Designing a small binder for a HigA family antidote protein

An arginine stands out on one helix of this site, a positive charge among aromatic and leucine side chains, with a pair of glutamates on another helix. The target is a bacterial addiction module antidote protein of the HigA family, and the binder is a 70-residue miniprotein that meets it mainly with beta strands. All structures and outcomes here are computed predictions of the interface, not measurements.

Target sequence: MAKLLKNPHPGEILQEEFLEPLGLSQNALAQAIGVPANRINEIIRGRRGITADTDLRLARFFALSEGYWLRLQNVYDMMEARREVGKAIGKIKPFSASGSAADPPSAPAGRRLYA

Starting binder: MLDRISVEVDDDEVTVYYAGEEIEVTVLAADDVFYFLRVRFTDEDGERYAAYLYVDEDGNIKQADFRRLR

Co-folded model of the target and the binder:
């Protein structure tokens, strides 16, 4: 990767890429998109995830594709979950129709979505 | 303007070009398959833009969102 990746909580991206450069306060954003200010604050602090409802509001306000924030949330959640349960998941055998668990069909390298 | 942007991904290195010239890229997030990129550039008329690019591991741009800068 061009930069060392620690996939940030989407709230960090919202603060650093959008609010700070645009000079927009959390309260102003909350008012503009019609949500409680504490929702924005908790998202920025990494204590609350971005839901579909919030994604649609943020995407409209910032002129981003719908789902932009949900995809960021998904990357963050998968990375955190993998750190927490990765060894346990490695003990799960994939289903196999010819035996007890099937390997997935061969595919080009990189088709797994996990880091 | 999207037709002037190309992305190259090589062994986890991401390089972005605007009109054939390499431009600075910020990787906002990534997993094994996709990258969330932000680039900034000046178009042919002197207007500044940010582009938020969603790119696969082969460098194909799946989504691009543009915001005009002041």

Each step edits the reference, the best binder so far, which is initially the starting design.

Step 1. Q: How is the predicted favourability of binding affected by Tyr35Trp/Tyr52Leu/Asp65Glu? A: It drops sharply, and no reliable pose emerges. In the reference, binder Tyr35 touches target Met1, Tyr52 rests on target Phe18, Leu64 and Tyr68, and Asp65 hydrogen-bonds to target Ser65. Losing a ring and lengthening the acid may spoil that fit, though no edit is isolated.

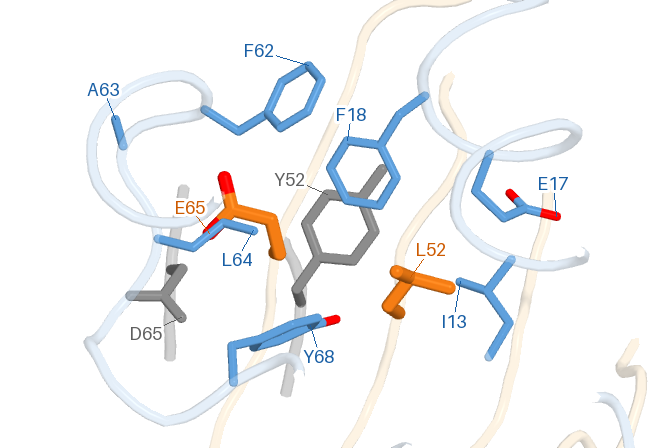
Tyr52Leu and Asp65Glu near target Phe18, Leu64 and Tyr68, with old side chains gray, new ones orange and target residues blue. In every panel, a dashed line is a polar contact in that particular model; the text counts only contacts that most of the models share.

Step 2. Q: Is Val27Ala/Leu28Ser a predicted gain or loss for binding? A: Seemingly a loss. On strand 3, Val27 lies against target Leu5 and Leu28 against target Glu17. In the variant's different pose, Ala27 only grazes target Lys3 and Leu5, and a backbone hydrogen bond from Ser28 to Leu5 apparently cannot repay the lost packing.

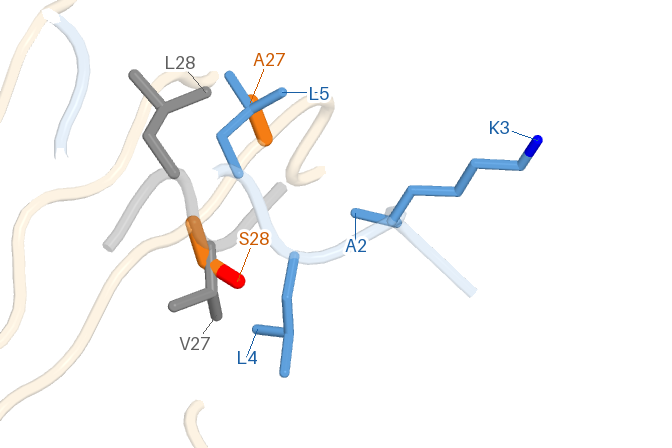
Leu28Ser and Val27Ala beside target Lys3, Leu4 and Leu5, with the old binder laid onto the new pose.

Step 3. Q: Would Ala30Leu/Asp32Ile/Phe36Tyr/Arg67Ser be expected to raise or lower binding? A: Lower it greatly, most likely, with no dependable pose. All four original residues touch the target: Ala30 through a backbone hydrogen bond to Asn7, Asp32 at Ala115, Phe36 at Arg71 and Leu72, and Arg67 at Phe18. The blame cannot be apportioned.

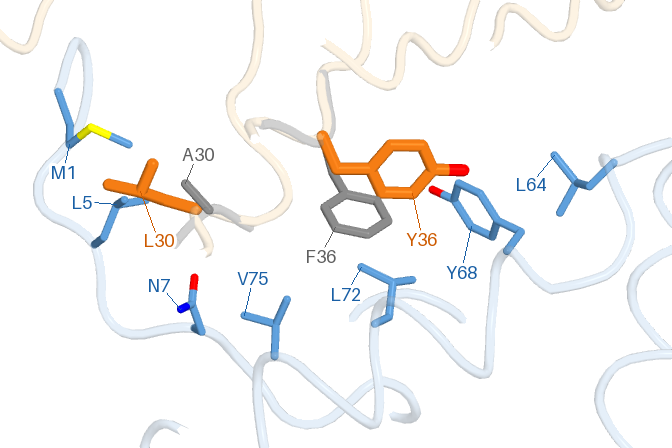
Phe36Tyr and Ala30Leu laid onto the earlier pose, near target Asn7, Tyr68 and Leu72.

Step 4. Q: In what direction, if any, would Glu13Arg/Tyr35Trp/Tyr54Asp/Asp65Lys move predicted binding? A: Steeply downward, leaving the pose uncertain. The edits remove the Tyr54 ring from target Arg71 and reverse the charge of target Ser65's hydrogen-bond partner. Either could hurt, as could the other two edits.

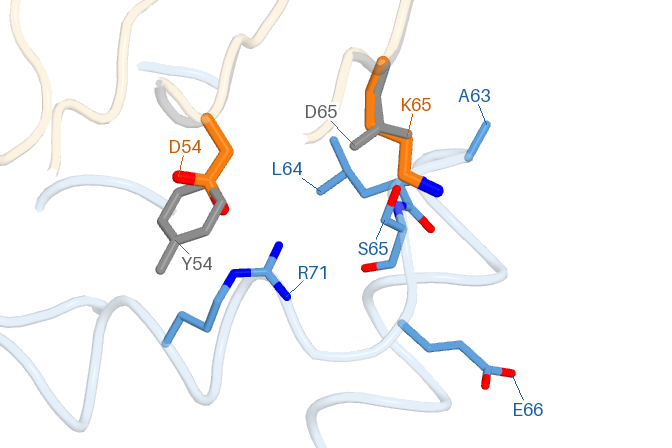
Asp65Lys and Tyr54Asp laid onto the earlier pose, near target Ser65 and Arg71.

Step 5. Q: With Val33Leu/Tyr52Phe/Glu57Arg/Asp65Asn, does the modelled binder hold on any differently? A: Not really, so the reference stays. Phe52 keeps only target Phe18, while Asn65 keeps target Leu64 but loses the hydrogen bonds to Ser65. Loop positions 33 and 57 make no lasting contact. The contacts do not explain why these losses cost so little.

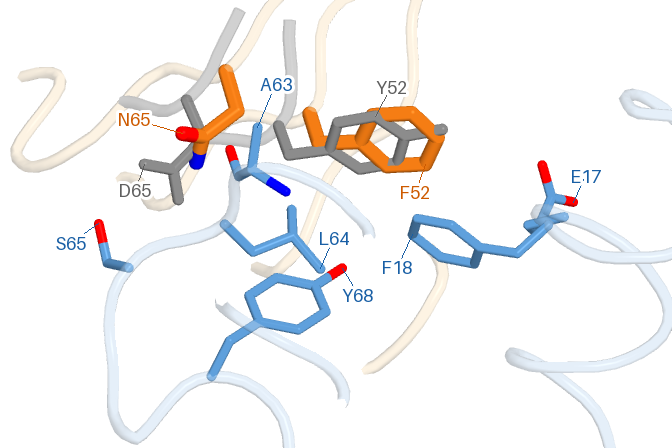
Tyr52Phe and Asp65Asn near target Phe18, Leu64, Ser65 and Tyr68.

Step 6. Q: In the model, does Val14Ala/Arg70Gln tighten or loosen the complex? A: It tightens it, and both edits enter the reference. Neither position had a steady contact, but the pose shifts and Ala14, on strand 2, forms a backbone hydrogen bond with target Ala2 and touches Leu4. Binder Glu13 and Val25 reach target Met1, and Val27 hydrogen-bonds to target Lys6. The smaller side chain may let the target's N-terminus approach, although Gln70, still out of contact, could contribute.

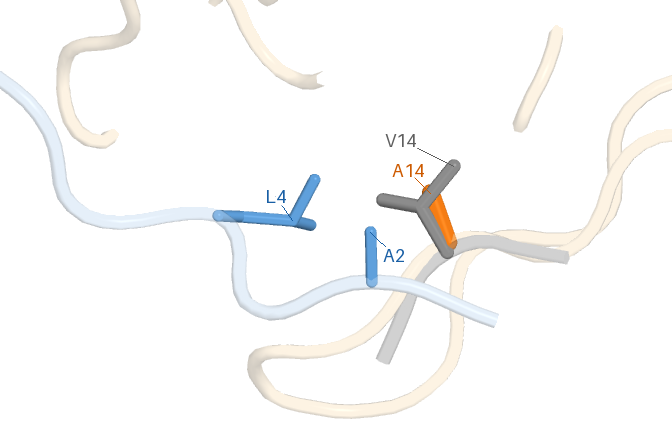
Val14Ala beside target Ala2 and Leu4.

Step 7. Q: How does Thr26Lys/Val33Glu affect the predicted favourability of binding? A: It is essentially unaffected, and the reference stands. Lys26 adds a salt bridge to target Glu17 where threonine had no contact, while Glu33 stays clear. Elsewhere, contacts with target Ile13 and Asn7 appear as others with Lys6, Pro8 and Tyr68 vanish, perhaps an even trade.

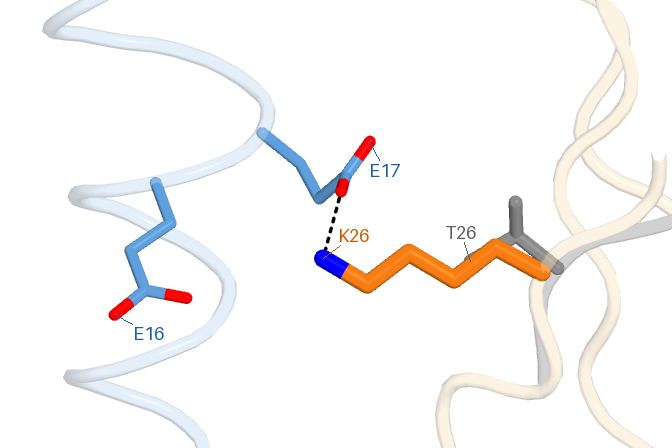
Thr26Lys near target Glu16 and Glu17.

Step 8. Q: Does Tyr52Phe/Tyr54Arg/Arg67Val look like a gain or a loss in predicted binding? A: Seemingly a gain, and all three are carried forward. As the pose shifts, Phe52 gives up a hydrogen bond to target Glu17 but packs against Glu17, Phe18 and Tyr68. Val67 settles on target Leu22, whereas arginine merely brushed Phe18, and binder Phe36 gains target Val75. Better nonpolar packing may outweigh the like charges brought together as Arg54 takes tyrosine's place against target Arg71.

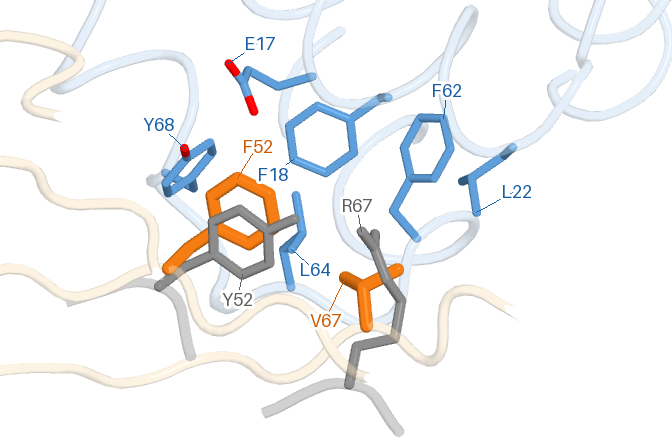
Tyr52Phe and Arg67Val near target Glu17, Phe18, Leu22 and Tyr68.

Step 9. Q: Relative to the reference, should Asp31Asn/Gln63Glu raise or lower modelled binding? A: Neither, most likely, so it is not kept. Position 31 touches target Val75 either way. Glu63, on strand 6, trades hydrogen bonds to target Ser65 and Arg71 for a salt bridge to Arg71, perhaps of similar worth. Binder Glu57 also pairs with target Arg112, without evident benefit.

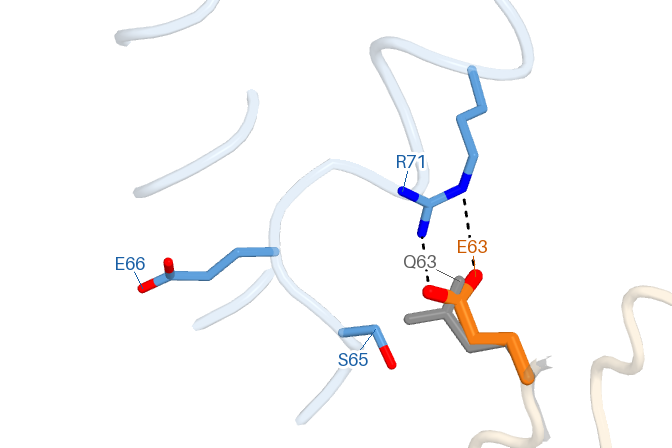
Gln63Glu near target Ser65 and Arg71.

Step 10. Q: Which way, if any, would Glu13Arg/Arg54Lys move computed binding? A: Downward. Arg13 loses glutamate's faint contact with target Met1. Lys54 keeps a positive charge near target Arg71 but no longer packs against it, possibly because it lacks arginine's flat, stackable end. Binder Gln63 also loses its hydrogen bond to Arg71, and Phe36 loses target Val75.

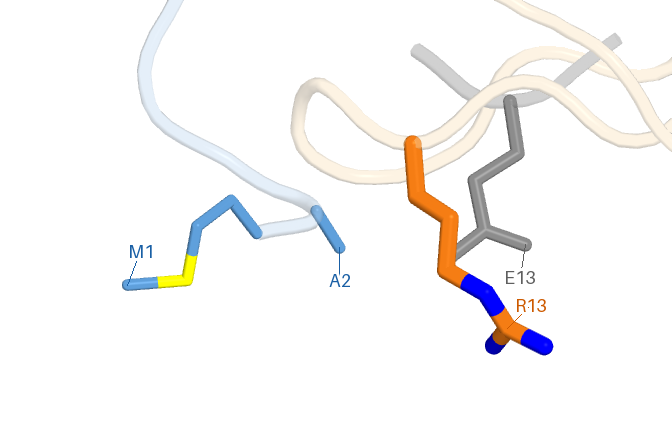
Glu13Arg near target Met1 and Ala2.

Step 11. Q: If we swap in Ala14Ser/Val67Tyr, does the predicted hold change? A: Yes, it weakens greatly. Position 14 by now has no steady contact with either side chain. Tyr67 keeps target Leu22 and adds Phe62, but the pose shifts and binder Gln63 loses its hydrogen bond to target Ser65. The ring may be too bulky here, though the serine's part is unknown.

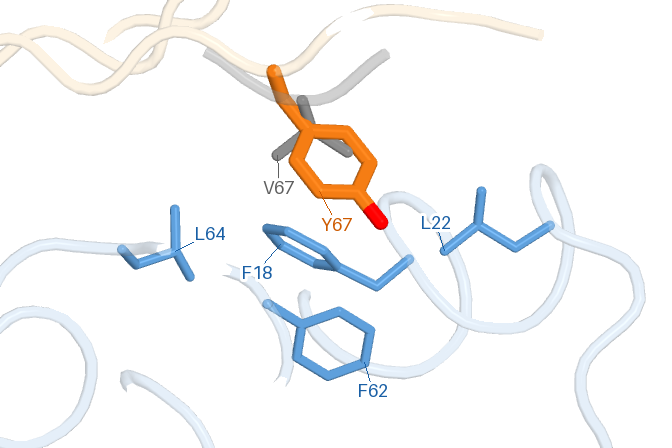
Val67Tyr near target Leu22 and Phe62.

Step 12. Q: Does Glu13Met/Arg38Thr tighten or loosen the modelled complex? A: It loosens it markedly. Met13 turns a faint contact into packing on target Met1, Ala2 and Lys3, and other binder residues gain contacts there too. However, Thr38 on strand 4 scarcely reaches target Glu17, with which arginine formed a salt bridge. That charge pair plausibly matters more than contact with the N-terminus.

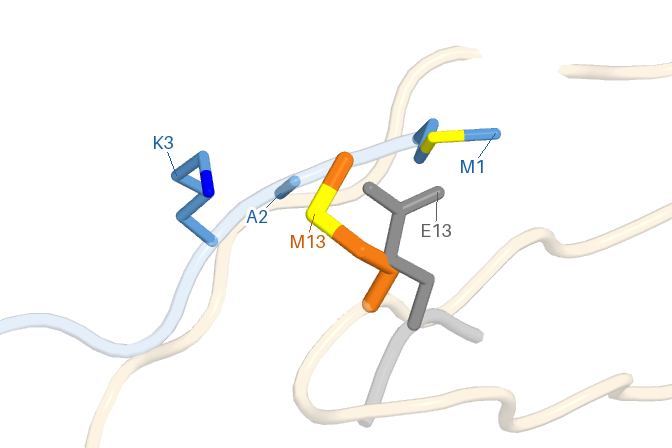
Glu13Met beside target Met1, Ala2 and Lys3.

Step 13. Q: What happens to the predicted favourability of binding with Glu13Arg/Ala14Val/Ala30Gly/Asp65Thr? A: It falls a long way, and no trustworthy pose remains. Glycine may loosen the strand that hydrogen-bonds to target Asn7, and threonine may not reproduce aspartate's bonds to target Ser65. The edits at 13 and 14 further cloud the cause.

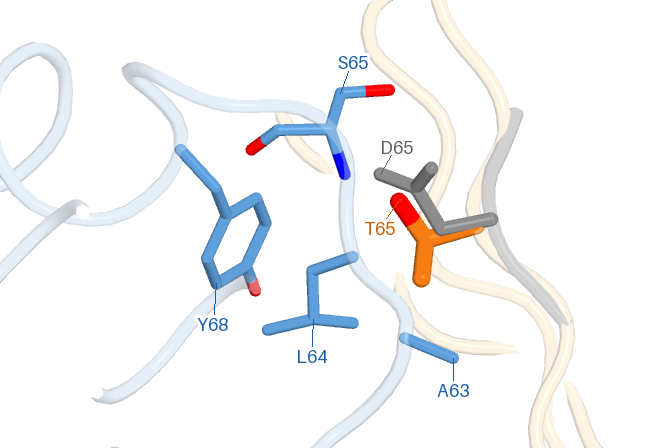
Asp65Thr laid onto the earlier pose, near target Leu64 and Ser65.

Step 14. Q: Would you call Val33Ile/Phe52Tyr/Asp65Asn/Val67Arg a predicted gain or loss? A: Seemingly a heavy loss, with the binder's placement unresolved. The edits undo two nonpolar choices from step 8, facing target Phe18 and Leu22, while keeping Arg54. Asn65 was tolerated in step 5, so the combination may be what matters.

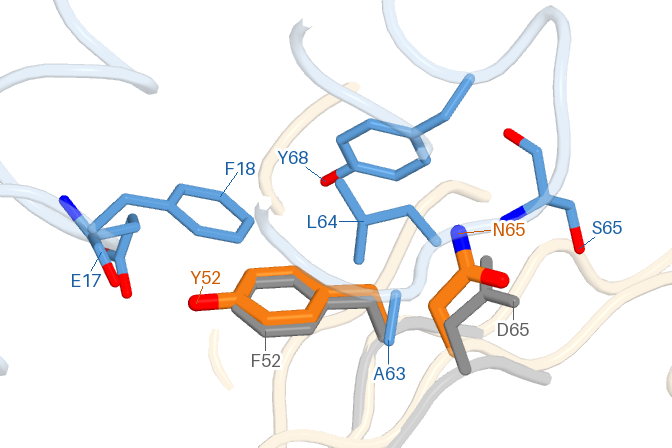
Phe52Tyr and Asp65Asn laid onto the earlier pose, near target Phe18, Ser65 and Tyr68.

Step 15. Q: Is Ala14Leu/Phe52Tyr/Arg54Ala/Arg68Ser expected to raise or lower binding? A: Lower it substantially, most likely. Tyr52 keeps the ring's contacts and adds a hydrogen bond to target Glu17's backbone, but Ala54 leaves target Arg71, the pose shifts, and binder Val67 loses target Leu22. Contacts at 14 and 68 stay negligible. Lost packing is a plausible cause.

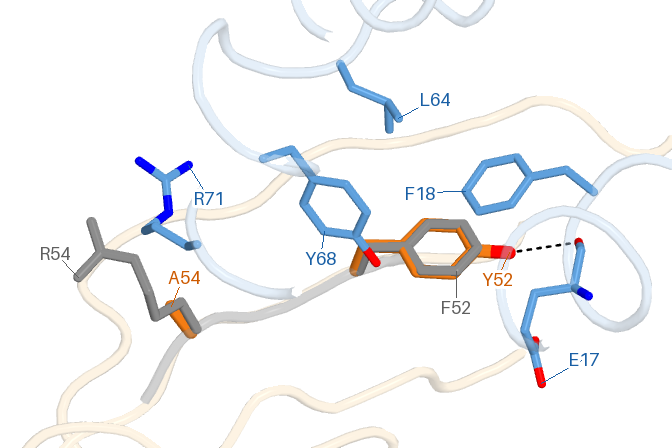
Phe52Tyr and Arg54Ala near target Glu17, Phe18, Tyr68 and Arg71.

Step 16. Q: In what direction would Val27Pro/Ala30Val/Phe36Thr take predicted binding? A: Far downward. Val30 keeps the backbone bond to target Asn7 and adds Leu4, while Pro27 just skims target Leu5. Thr36 only grazes target Tyr68 and Leu72, whereas phenylalanine covered Arg71, Leu72 and Val75. Losing the ring probably hurts, and proline may also distort strand 3.

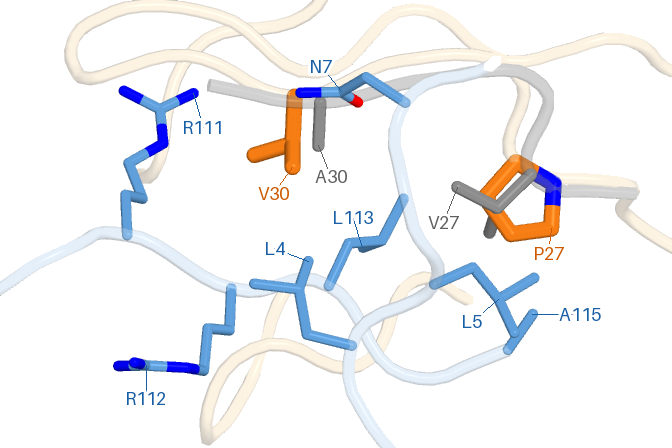
Ala30Val and Val27Pro near target Leu4, Leu5 and Asn7.

Step 17. Q: With Thr26Lys/Val33Glu/Glu57Tyr/Gln63Glu, does the modelled binder grip any differently? A: Yes, it holds on better, and all four edits are kept. Previously idle position 26 now forms salt bridges with target Glu16 and Glu17. Glu63 replaces glutamine's hydrogen bonds with a salt bridge to target Arg71 while still touching Ser65, and binder Val27 regains target Leu5. Glu33 and Tyr57 make no steady contact. Matching charges at both places may help, but these edits brought no gain in the settings of steps 7 and 9, so none earns sole credit.

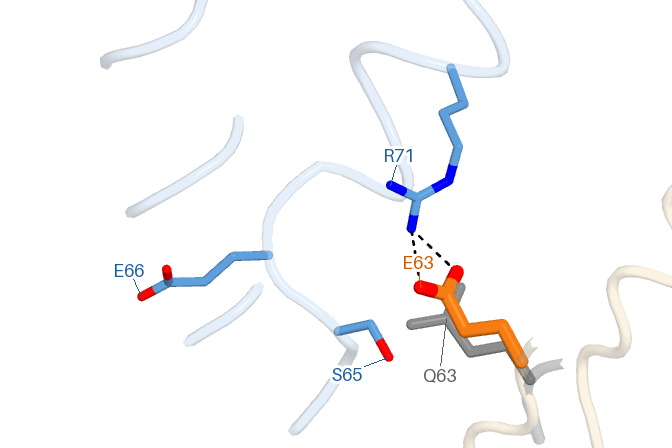
Gln63Glu beside target Ser65 and Arg71.

The best design overall combines steps 6, 8 and 17. Its predicted binding is far better than the start's, and its interface is modelled with confidence.

Final binder: MLDRISVEVDDDEATVYYAGEEIEVKVLAADDEFYFLRVRFTDEDGERYAAFLRVDYDGNIKEADFVRLQ

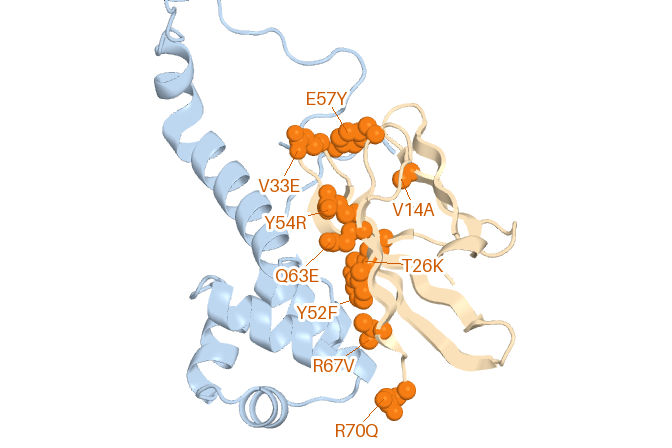
The final complex, with the target pale blue, the binder pale orange and side chains that differ from the start as orange spheres.

What does this target want? The predictions favor a nonpolar core: binder Phe36 over target Arg71, Leu72 and Val75, Phe52 on target Phe18 and Tyr68, and compact Val67 on target Leu22. Along strand 3, they favor Val27 and Leu28 against target Leu5 and Ile13, with Ala30 offering its backbone to target Asn7.

Around that core, they favor positive binder side chains at 26, 38 and 40 facing target Glu17, with Lys26 also reaching Glu16. Target Arg71 suits an acid at binder position 63 and a broad side chain to lie against at 54, while binder Asp65 supplies hydrogen bonds to target Ser65.

Since edits always come in groups, the cautions are inferences. The predictions disfavor shrinking the side chains at 28, 36, 38 or 54, removing the ring at 52, putting proline into strand 3, crowding position 67, and trading central contacts for more contact with the target's N-terminus.